# Fitting an antibody to a BrnT toxin

The starting design is an antibody Fv that sits against a bacterial BrnT family toxin, mainly through its heavy CDR-H2 and CDR-H3 loops, with support from the light chain. All structures and binding effects here are computed rather than measured, so experiments might disagree.

Target: MILFEWDKAKAETNRRKHGITFEESTTVFDDAYAVFREDRVIDGELRWHVIGVASNMTVLLVAHTLRDPSVGPDEVIRIISARVATRKEKILYDENRTKDLG

Starting design: VH: QVQLQQSGPRLVRPSQTLSLTCAISGDSVDSSGSQWSWIRQSPSRGLEWLGRTFYFFGWENDYAVSVKSRITVNPDTSRNQFTLQLNSVTPEDTALYYCARVKKSLYSSDNFYLDYWGQGTLVTVSS VL: QSALTQPASVSGSPGQSITISCTGTSSDVGDDLVVNWYQQHPDKAPKVLLYENYRRPSGVSSRFSGSKSGNTASLTISGLQAEDQADYHCSSVTDRRTMVFGGGTKLTVL

Predicted starting complex, target first:
């Protein structure tokens, strides 16, 4: 099971700045075509980007971290920020989605 | 916890359609985070992935190239199940058929694995 | 036979460590091989053992470990036990979003 967590103050700042709630951003993790990329290590923690389609059909970039599932039976994703994907990021997503047209 | 229960006929004649059902408990067939797959196993060919179906802004399917022209995987939300239909079968389609739940990787863009499997149904294609 | 090659059989004695290899043989599985491992006892469905080369689902013993070097993934079983006697399958997802399996490896515990 996937669990999500975040800093409440960051979530509110993100909503004001980008118009995206962290609740909405979690739905990109259900996108079968989501693009996952390692970003960088900050304070000993690997940060990730995911580019995916949220439930409202908007393509988002979501910065997050993953907690080691050895702490419990669930994987835990900590949302750091979420915004609408740029044109270049949308192109990357579209290329990934169409590369295996069966 | 998720459980998958298979049903369907065990003998199918050549040229007919093989049809199997997988009933789901502990999850929903139309859950946006879950995908559903069929696999078969034979002594000569080993494990073969056949395809998957999933709901994400509508129903989507991916099928293995080897069966793509003959296969359909259909969801049934009212009964919380999904079916395999394989048309125009030959004796080479004789195999042990499994259904499974698909789990998408959080660590790479295209990887997935099969975390819950049905019990298996041996289907013989013979006159 | 397919894009993934495994040895047909491996054997070991209780308490030993054994390794099963899975080698990518087709460009369709990409340059950076990512495999999942399944254990299958006789007359049973396969069950996921490792995913993403080395990650262990909850409930899988730490005796099972995975690694990757180049285009070869490896499953290592340490402290071999009689119940480890089974078939072991690797799988990967191709660039066309289809899953492929290796030919399987029969492990015999002597």
């Amino acid at each position: 099971m996937i669990l999500f967590e975040w800093d409440k103050a960051k979530a509110e700042t993100n909503r004001r700045k980008h118009g995206i709630t962290f609740e909405e951003s979690t739905t990109v993790f259900d996108d079968a075509y989501a693009v996952f990329r390692e970003d960088r290590v900050i304070d000993g923690e690997l940060r990730w980007h995911v580019i995916g389609v949220a439930s409202n059909m908007t393509v988002l970039l979501v910065a997050h971290t993953l907690r080691d599932p050895s702490v419990g039976p669930d994987e835990v994703i900590r949302i750091i920020s979420a915004r609408v994907a740029t044109r270049k990021e949308k192109i990357l997503y579209d290329e990934n989605r169409t590369k295996d047209l069966g | 916890q998720v459980q998958l229960q298979q049903s369907g006929p065990r003998l199918v004649r050549p040229s007919q359609t093989l049809s199997l059902t997988c009933a789901i408990s502990g999850d929903s067939v139309d859950s946006s985070g879950s995908q559903w797959s069929w696999i078969r196993q034979s002594p000569s060919r080993g494990l073969e992935w056949l395809g998957r179906t999933f709901y994400f802004f509508g129903w989507e399917n991916d099928y293995a190239v080897s069966v793509k022209s003959r296969i359909t995987v259909n969801p049934d939300t009212s009964r919380n199940q999904f079916t395999l239909q394989l048309n125009s079968v030959t004796p080479e389609d004789t195999a042990l058929y499994y259904c499974a739940r698909v789990k998408k990787s959080l660590y790479s863009s295209d990887n997935f694995y099969l975390d819950y499997w049905g019990q298996g149904t041996l289907v013989t294609v013979s006159s | 036979q397919s894009a993934l090659t495994q040895p047909a059989s491996v054997s070991g004695s209780p308490g030993q460590s054994i390794t099963i290899s899975c080698t990518g043989t087709s460009s369709d599985v990409g340059d950076d091989l990512v495999v999942n491992w399944y254990q299958q006892h006789p007359d049973k469905a396969p069950k996921v053992l490792l995913y993403e080369n080395y990650r262990r689902p909850s409930g899988v013993s730490s005796r099972f470990s995975g690694s990757k070097s180049g285009n070869t993934a490896s499953l290592t079983i340490s402290g071999l036990q009689a119940e480890d006697q089974a078939d072991y399958h690797c799988s990967s997802v191709t660039d066309r979003r289809t899953m492929v399996f290796g030919g399987g490896t029969k492990l015999t515990v002597l």

Numbering is sequential along each chain. Antibody residues are marked heavy or light, and the rest belong to the target.

## The heavy CDR-H3 loop

Q: Heavy Ser109 hydrogen-bonds to the backbone of target Phe36, and heavy Asp110 forms a salt bridge with Lys99. What does heavy Ser109Phe/Asp110Trp do?

A: The calculation strongly disfavors it and finds no reliable pose. Lost polar contacts and added bulk could both contribute.

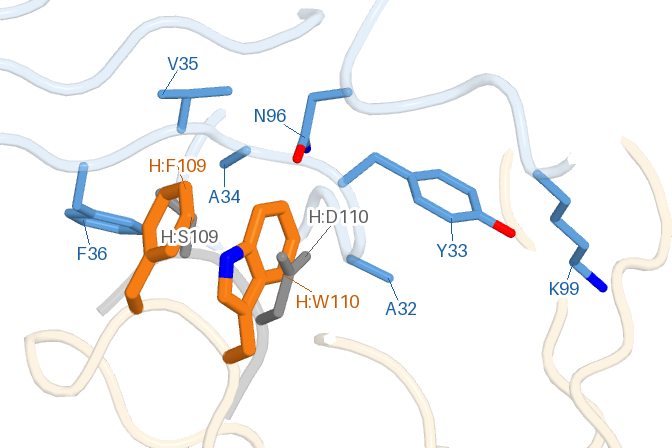
Heavy Ser109Phe/Asp110Trp near target Phe36 and Lys99, with old side chains gray, new ones orange and target residues blue. These views use one predicted model apiece and draw its polar contacts as dashes; the description keeps to bonds found in a majority of the models.

Q: Heavy Lys104 lies against target Asp31 and Ala32. How does Lys104Trp fare?

A: It is predicted to impair binding severely. The mutant's placement is uncertain, but a rigid ring may fit poorly where a flexible, positive side chain meets an acidic patch.

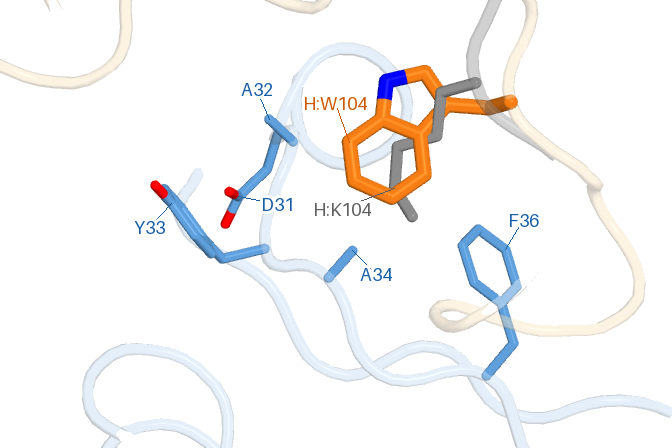
Heavy Lys104Trp beside target Asp31 and Ala32.

Q: Heavy Tyr107 rests on target Trp48 and Leu66. What about Tyr107Trp?

A: This is predicted to improve binding, and it becomes the baseline, the design on which further mutants are built. Tryptophan keeps those contacts and reaches Arg67 and Asp68, probably thanks to its broader ring system. Nearby, heavy Lys104 gains a hydrogen bond to the Phe29 backbone, and heavy Leu106 meets Phe36.

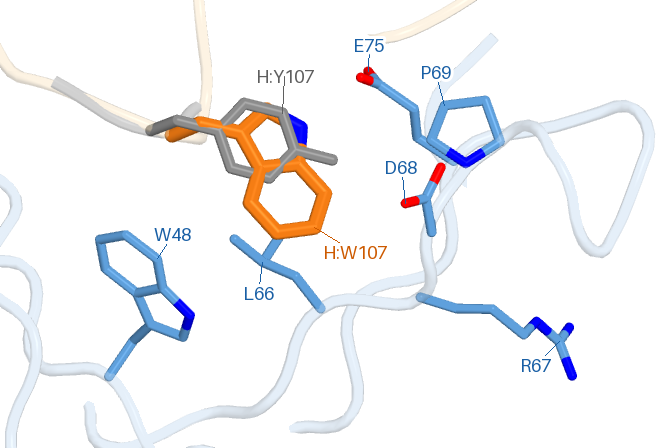
Heavy Tyr107Trp with target Trp48, Leu66, Arg67 and Asp68.

## Across the heavy and light loops

Q: Heavy Phe57 covers target Val53, Ser55 and Met57, while heavy Glu60 hydrogen-bonds to Tyr33 and pairs with Arg97. Heavy Ser105 grazes Phe36, and light Arg96 grazes Asp100. What comes of heavy Phe57Asn/Glu60Gln/Ser105Trp with light Arg96Met?

A: The mutant is heavily disfavored by the calculation, with no dependable pose. Losing hydrophobic cover and a salt bridge may matter, though no single substitution can be blamed.

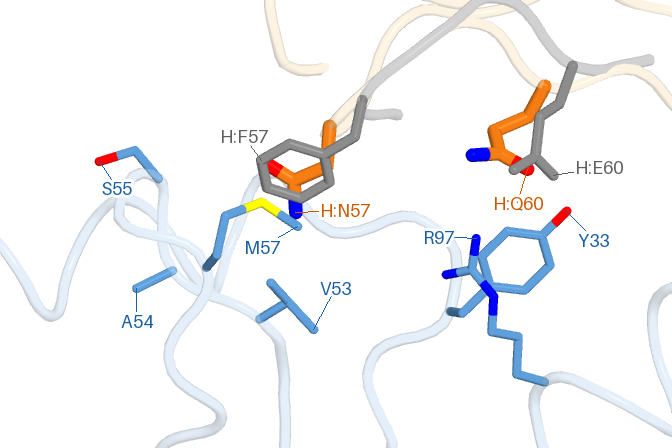
Heavy Phe57Asn/Glu60Gln near target Tyr33, Val53, Met57 and Arg97.

Q: Heavy Ser32 hydrogen-bonds to target Asp30, heavy Ser108 brushes Phe36, and light Asp95 skims Lys99. What if they change along with heavy Phe57, in heavy Ser32Ile/Phe57Tyr/Ser108Asp plus light Asp95Tyr?

A: Predicted binding is badly impaired. Isoleucine cannot keep serine's hydrogen bond, but without a trustworthy structure the cause stays open.

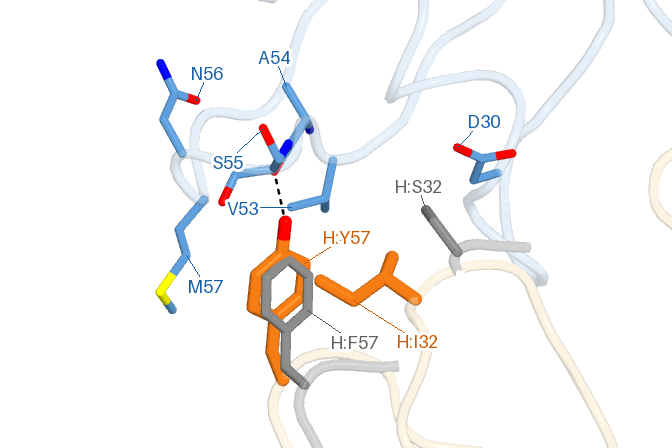
Heavy Ser32Ile/Phe57Tyr near target Asp30, Val53 and Met57.

Q: Heavy Leu106 nestles among target Ile2, Phe36, Leu66, Glu75 and Ile77, with heavy Ser108 at the edge of Phe36. How does heavy Leu106Trp/Ser108Met do?

A: The calculation strongly disfavors the pair and cannot place the antibody with confidence. Larger side chains may overfill this mostly hydrophobic site.

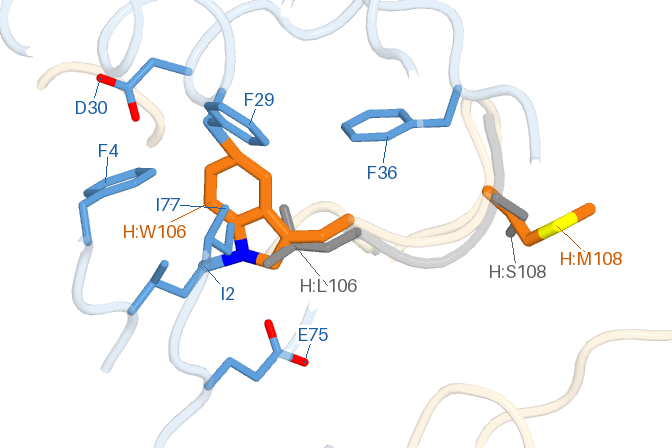
Heavy Leu106Trp/Ser108Met among target Ile2, Phe36 and Ile77.

Q: Heavy Asp110 pairs with target Lys99, which light Asp95 only skims. Light Tyr51, in the framework, hydrogen-bonds to Glu75, and light Arg56 in CDR-L2 has no lasting contact. What does heavy Asp110Asn with light Tyr51Phe/Arg56Tyr/Asp95Thr do?

A: It is favored by the calculation, and all four substitutions enter the baseline. Heavy Asn110 hydrogen-bonds to target Asn96, and light Thr95 to Asp100. Light Phe51 rests on Pro69, and light Tyr56 on Ser70. Removing negative charge near Asp100 may help, as may the new packing, but their shares cannot be separated.

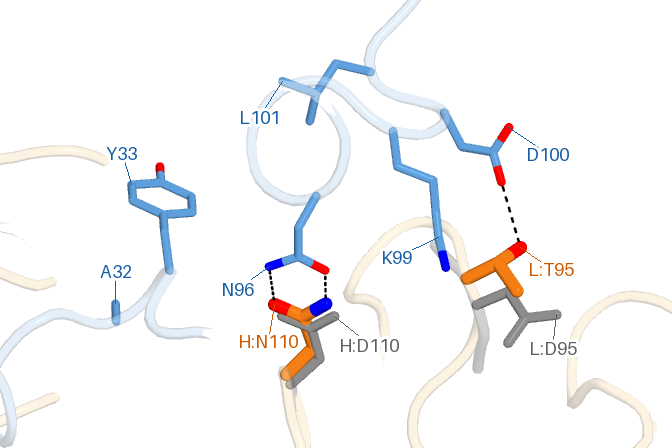
Heavy Asp110Asn and light Asp95Thr near target Asn96, Lys99 and Asp100.

## The heavy CDR-H1 and CDR-H2 face

Q: Heavy Phe54 lies over target Ala32 and Tyr33, and heavy Phe56 contacts Asp31, Tyr33, Val53 and Arg97. What happens with heavy Phe54Glu/Phe56Asn?

A: Binding is predicted to suffer greatly, and no convincing pose emerges. Polar side chains probably cannot replace the broad surfaces of these rings.

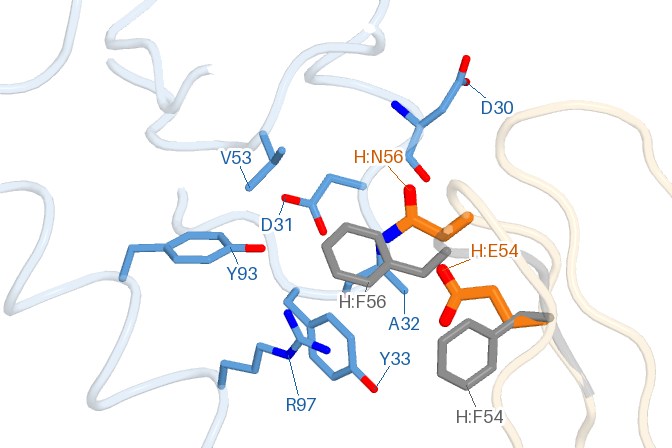
Heavy Phe54Glu/Phe56Asn, laid onto the baseline's pose, near target Ala32, Tyr33 and Val53.

Q: Heavy Gly33 just reaches target Asp30. How does heavy Gly33Asn/Phe54Leu, which also changes the ring over Ala32 and Tyr33, compare?

A: It is strongly disfavored by the calculation. Both new residues make only glancing contact. Elsewhere, despite some added packing, heavy Lys103 loses its salt bridge to Glu75, heavy Phe56 leaves Arg97, and heavy Leu106 leaves Phe36. Leucine may cover this surface less well than a flat ring, though the glycine substitution could also be responsible.

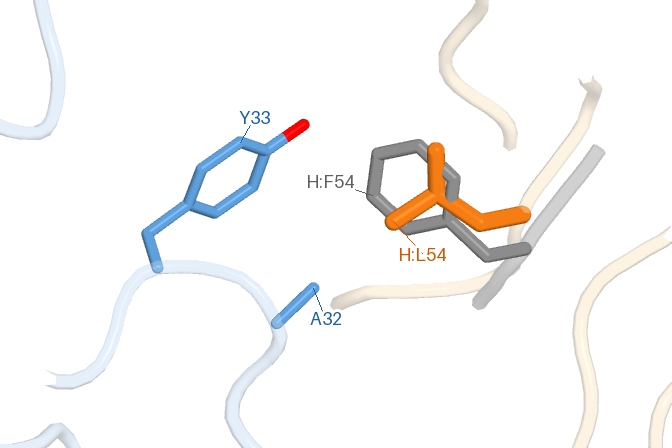
Heavy Phe54Leu beside target Ala32 and Tyr33.

## The light chain and neighboring CDR-H3

Q: Light Phe51 sits against target Pro69. What is the effect of Phe51Ser?

A: The substitution is predicted to impair binding. Serine makes no consistent contact, and light Tyr56, light Ser58 and light Arg97 lose packing too. A ring here seems to help seat the light chain.

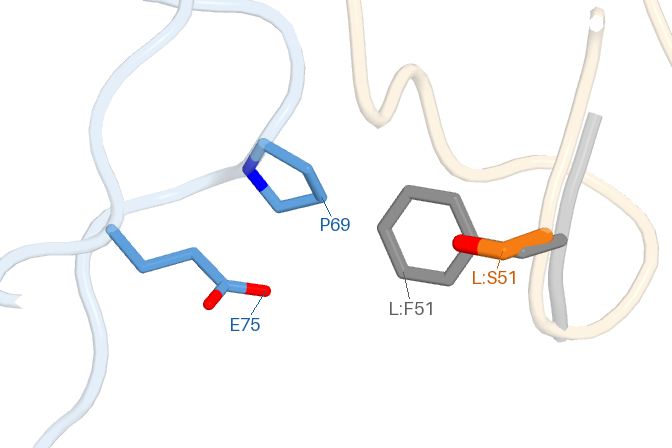
Light Phe51Ser near target Pro69 and Glu75.

Q: Heavy Asn110 hydrogen-bonds to target Asn96, and light Arg96 leans on Asp100. What about heavy Asn110Pro with light Arg96Trp?

A: The calculation disfavors this by a wide margin, leaving the pose unresolved. Proline gives up the hydrogen-bonding side chain and may distort the loop, but tryptophan could contribute as well.

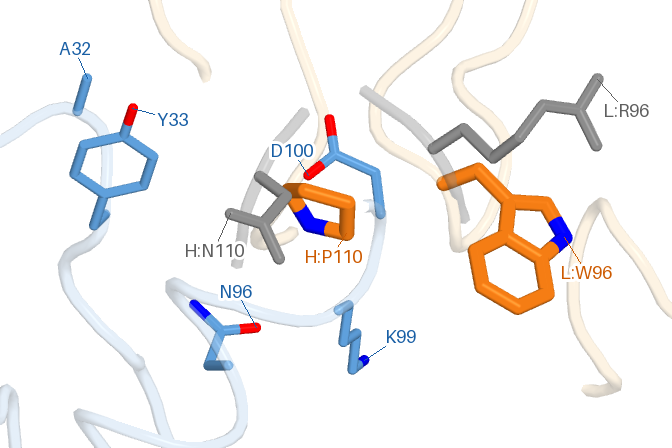
Heavy Asn110Pro and light Arg96Trp near target Asn96 and Asp100.

Q: Heavy Trp107 now contacts target Trp48, Leu66 and Asp68. What does reverting it with Trp107Tyr do?

A: Predicted binding falls sharply. Tyrosine keeps Leu66 and hydrogen-bonds to Glu75 but loses Trp48 and Asp68, while CDR-H2 sheds contacts with Tyr33 and Arg97. Broad packing appears to be worth more here than the new hydrogen bond.

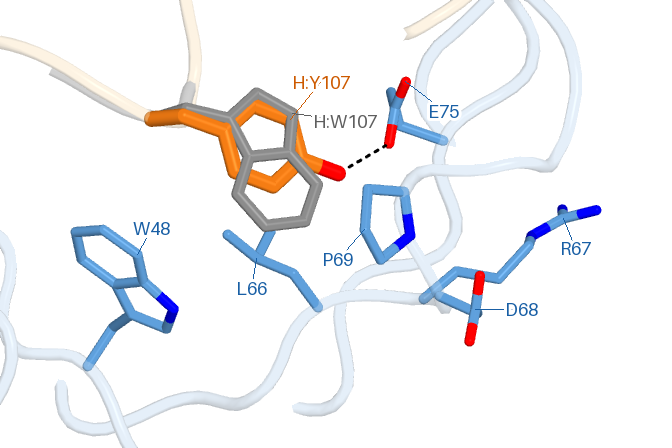
Heavy Trp107Tyr with target Trp48, Leu66, Asp68 and Glu75.

Q: Light Tyr56 rests on target Ser70, while light Pro57 has no regular partner on the toxin. How does light Tyr56Met/Pro57Ile fare?

A: The pair is predicted to improve binding and joins the baseline. Methionine only brushes Pro69 and Ser70, and isoleucine makes no lasting contact, so the contacts do not explain the gain.

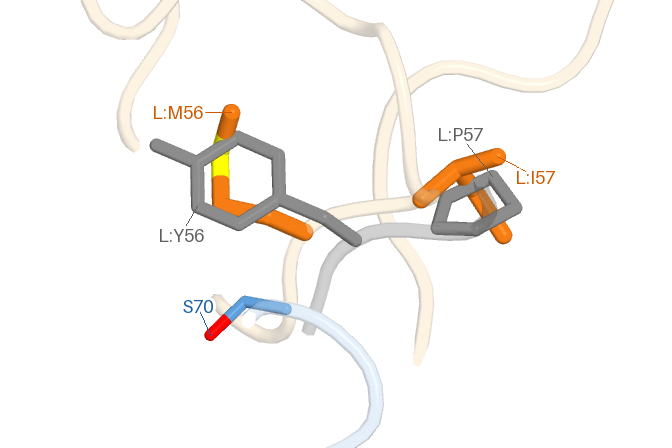
Light Tyr56Met/Pro57Ile near target Ser70.

## CDR-H3 and CDR-L3

Q: Heavy Lys104 hydrogen-bonds to the target Phe29 backbone and touches Ala32, while heavy Leu106 occupies the site around Ile2, Phe36 and Ile77. What follows from heavy Lys104Ala/Leu106Tyr?

A: This mutant is strongly disfavored by the calculation and has no reliable placement. A missing hydrogen bond and crowding by tyrosine are both plausible causes.

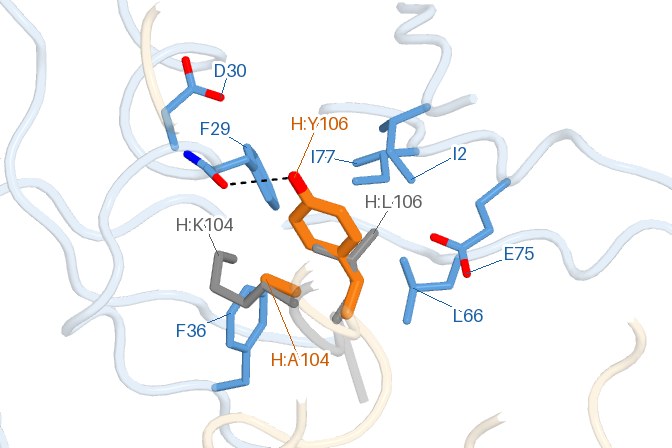
Heavy Lys104Ala/Leu106Tyr among target Ile2, Phe29, Phe36 and Ile77.

Q: What if only the lysine beside target Phe29 and Ala32 changes, in heavy Lys104Leu?

A: That is predicted to impair binding greatly. Leucine still meets Ala32 but cannot make the hydrogen bond. Heavy Phe54 also loses Tyr33, and light Arg55 loses its salt bridge with Asp68. Lysine's charged tip probably supplies something that hydrophobic bulk cannot.

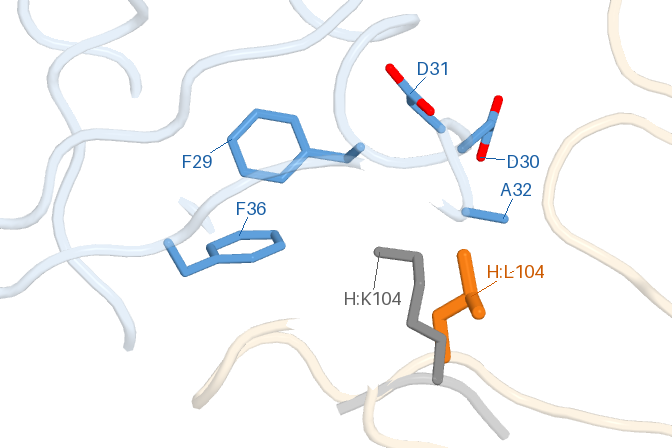
Heavy Lys104Leu near target Phe29 and Ala32.

Q: Light Arg96 has only marginal contact with target Asp100 and Leu101. What does Arg96Lys do?

A: Predicted binding is essentially unchanged, and the baseline keeps arginine. Lysine grazes the same residues, suggesting that either positive side chain suits this edge. Heavy Trp107 and light Arg55 lose contact with Asp68 at no evident cost.

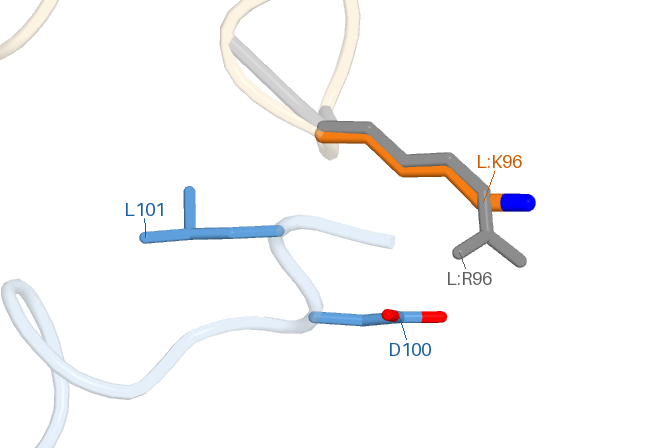
Light Arg96Lys beside target Asp100 and Leu101.

Q: In this baseline, heavy Trp107 spans target Trp48, Leu66, Arg67, Asp68 and Pro69. How does Trp107Tyr behave here?

A: Again the calculation strongly disfavors it. Tyrosine retains only Trp48 and Leu66, and the salt bridge from light Arg55 to Asp68 disappears. The smaller ring seems unable to cover the whole patch.

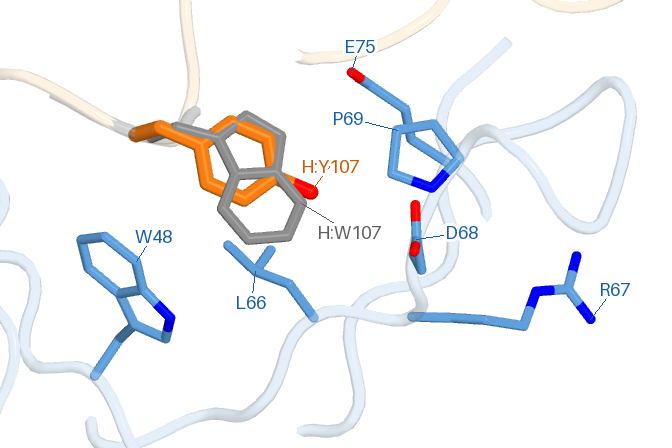
Heavy Trp107Tyr with target Trp48 and Leu66 through Pro69.

## The whole interface

The best design carries heavy Tyr107Trp/Asp110Asn and light Tyr51Phe/Arg56Met/Pro57Ile/Asp95Thr. The calculation favors it by a large margin over the start and models its interface with confidence.

Final design: VH: QVQLQQSGPRLVRPSQTLSLTCAISGDSVDSSGSQWSWIRQSPSRGLEWLGRTFYFFGWENDYAVSVKSRITVNPDTSRNQFTLQLNSVTPEDTALYYCARVKKSLWSSNNFYLDYWGQGTLVTVSS VL: QSALTQPASVSGSPGQSITISCTGTSSDVGDDLVVNWYQQHPDKAPKVLLFENYRMISGVSSRFSGSKSGNTASLTISGLQAEDQADYHCSSVTTRRTMVFGGGTKLTVL

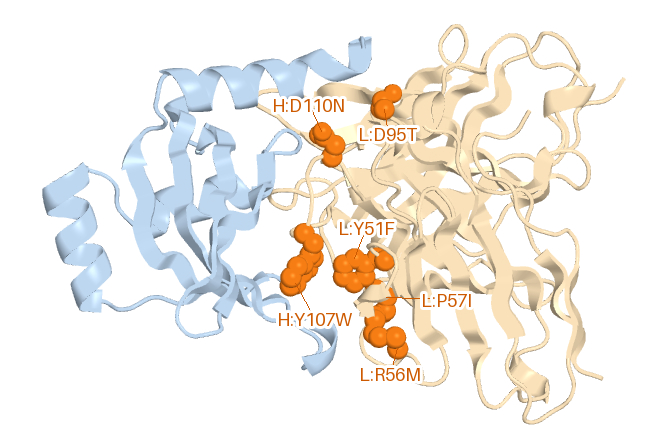
The final complex, with the target pale blue, the antibody pale orange and side chains that differ from the start as orange spheres.

Against this toxin, the predictions favor a broad tryptophan at heavy 107, covering target Trp48 and Leu66 through Pro69, and a lysine at heavy 104, reaching the Phe29 backbone. They also prefer phenylalanine to serine at light 51, beside Pro69. Single substitutions support each of these choices.

Evidence from combined substitutions is less direct. It favors leucine at heavy 106 in the hydrophobic site, and phenylalanines at heavy 54, 56 and 57 across target Tyr33, Val53 and Met57. Around them, the preferred design uses polar partners: heavy Glu60 for target Tyr33 and Arg97, heavy Ser109 for the Phe36 backbone, and heavy Asn110 for Asn96.

The predictions argue against replacing the CDR-H2 rings with polar residues or removing the lysine at heavy 104. Extra bulk in CDR-H3 is favored at heavy 107, but every mutant that adds an aromatic ring elsewhere in that loop is strongly disfavored.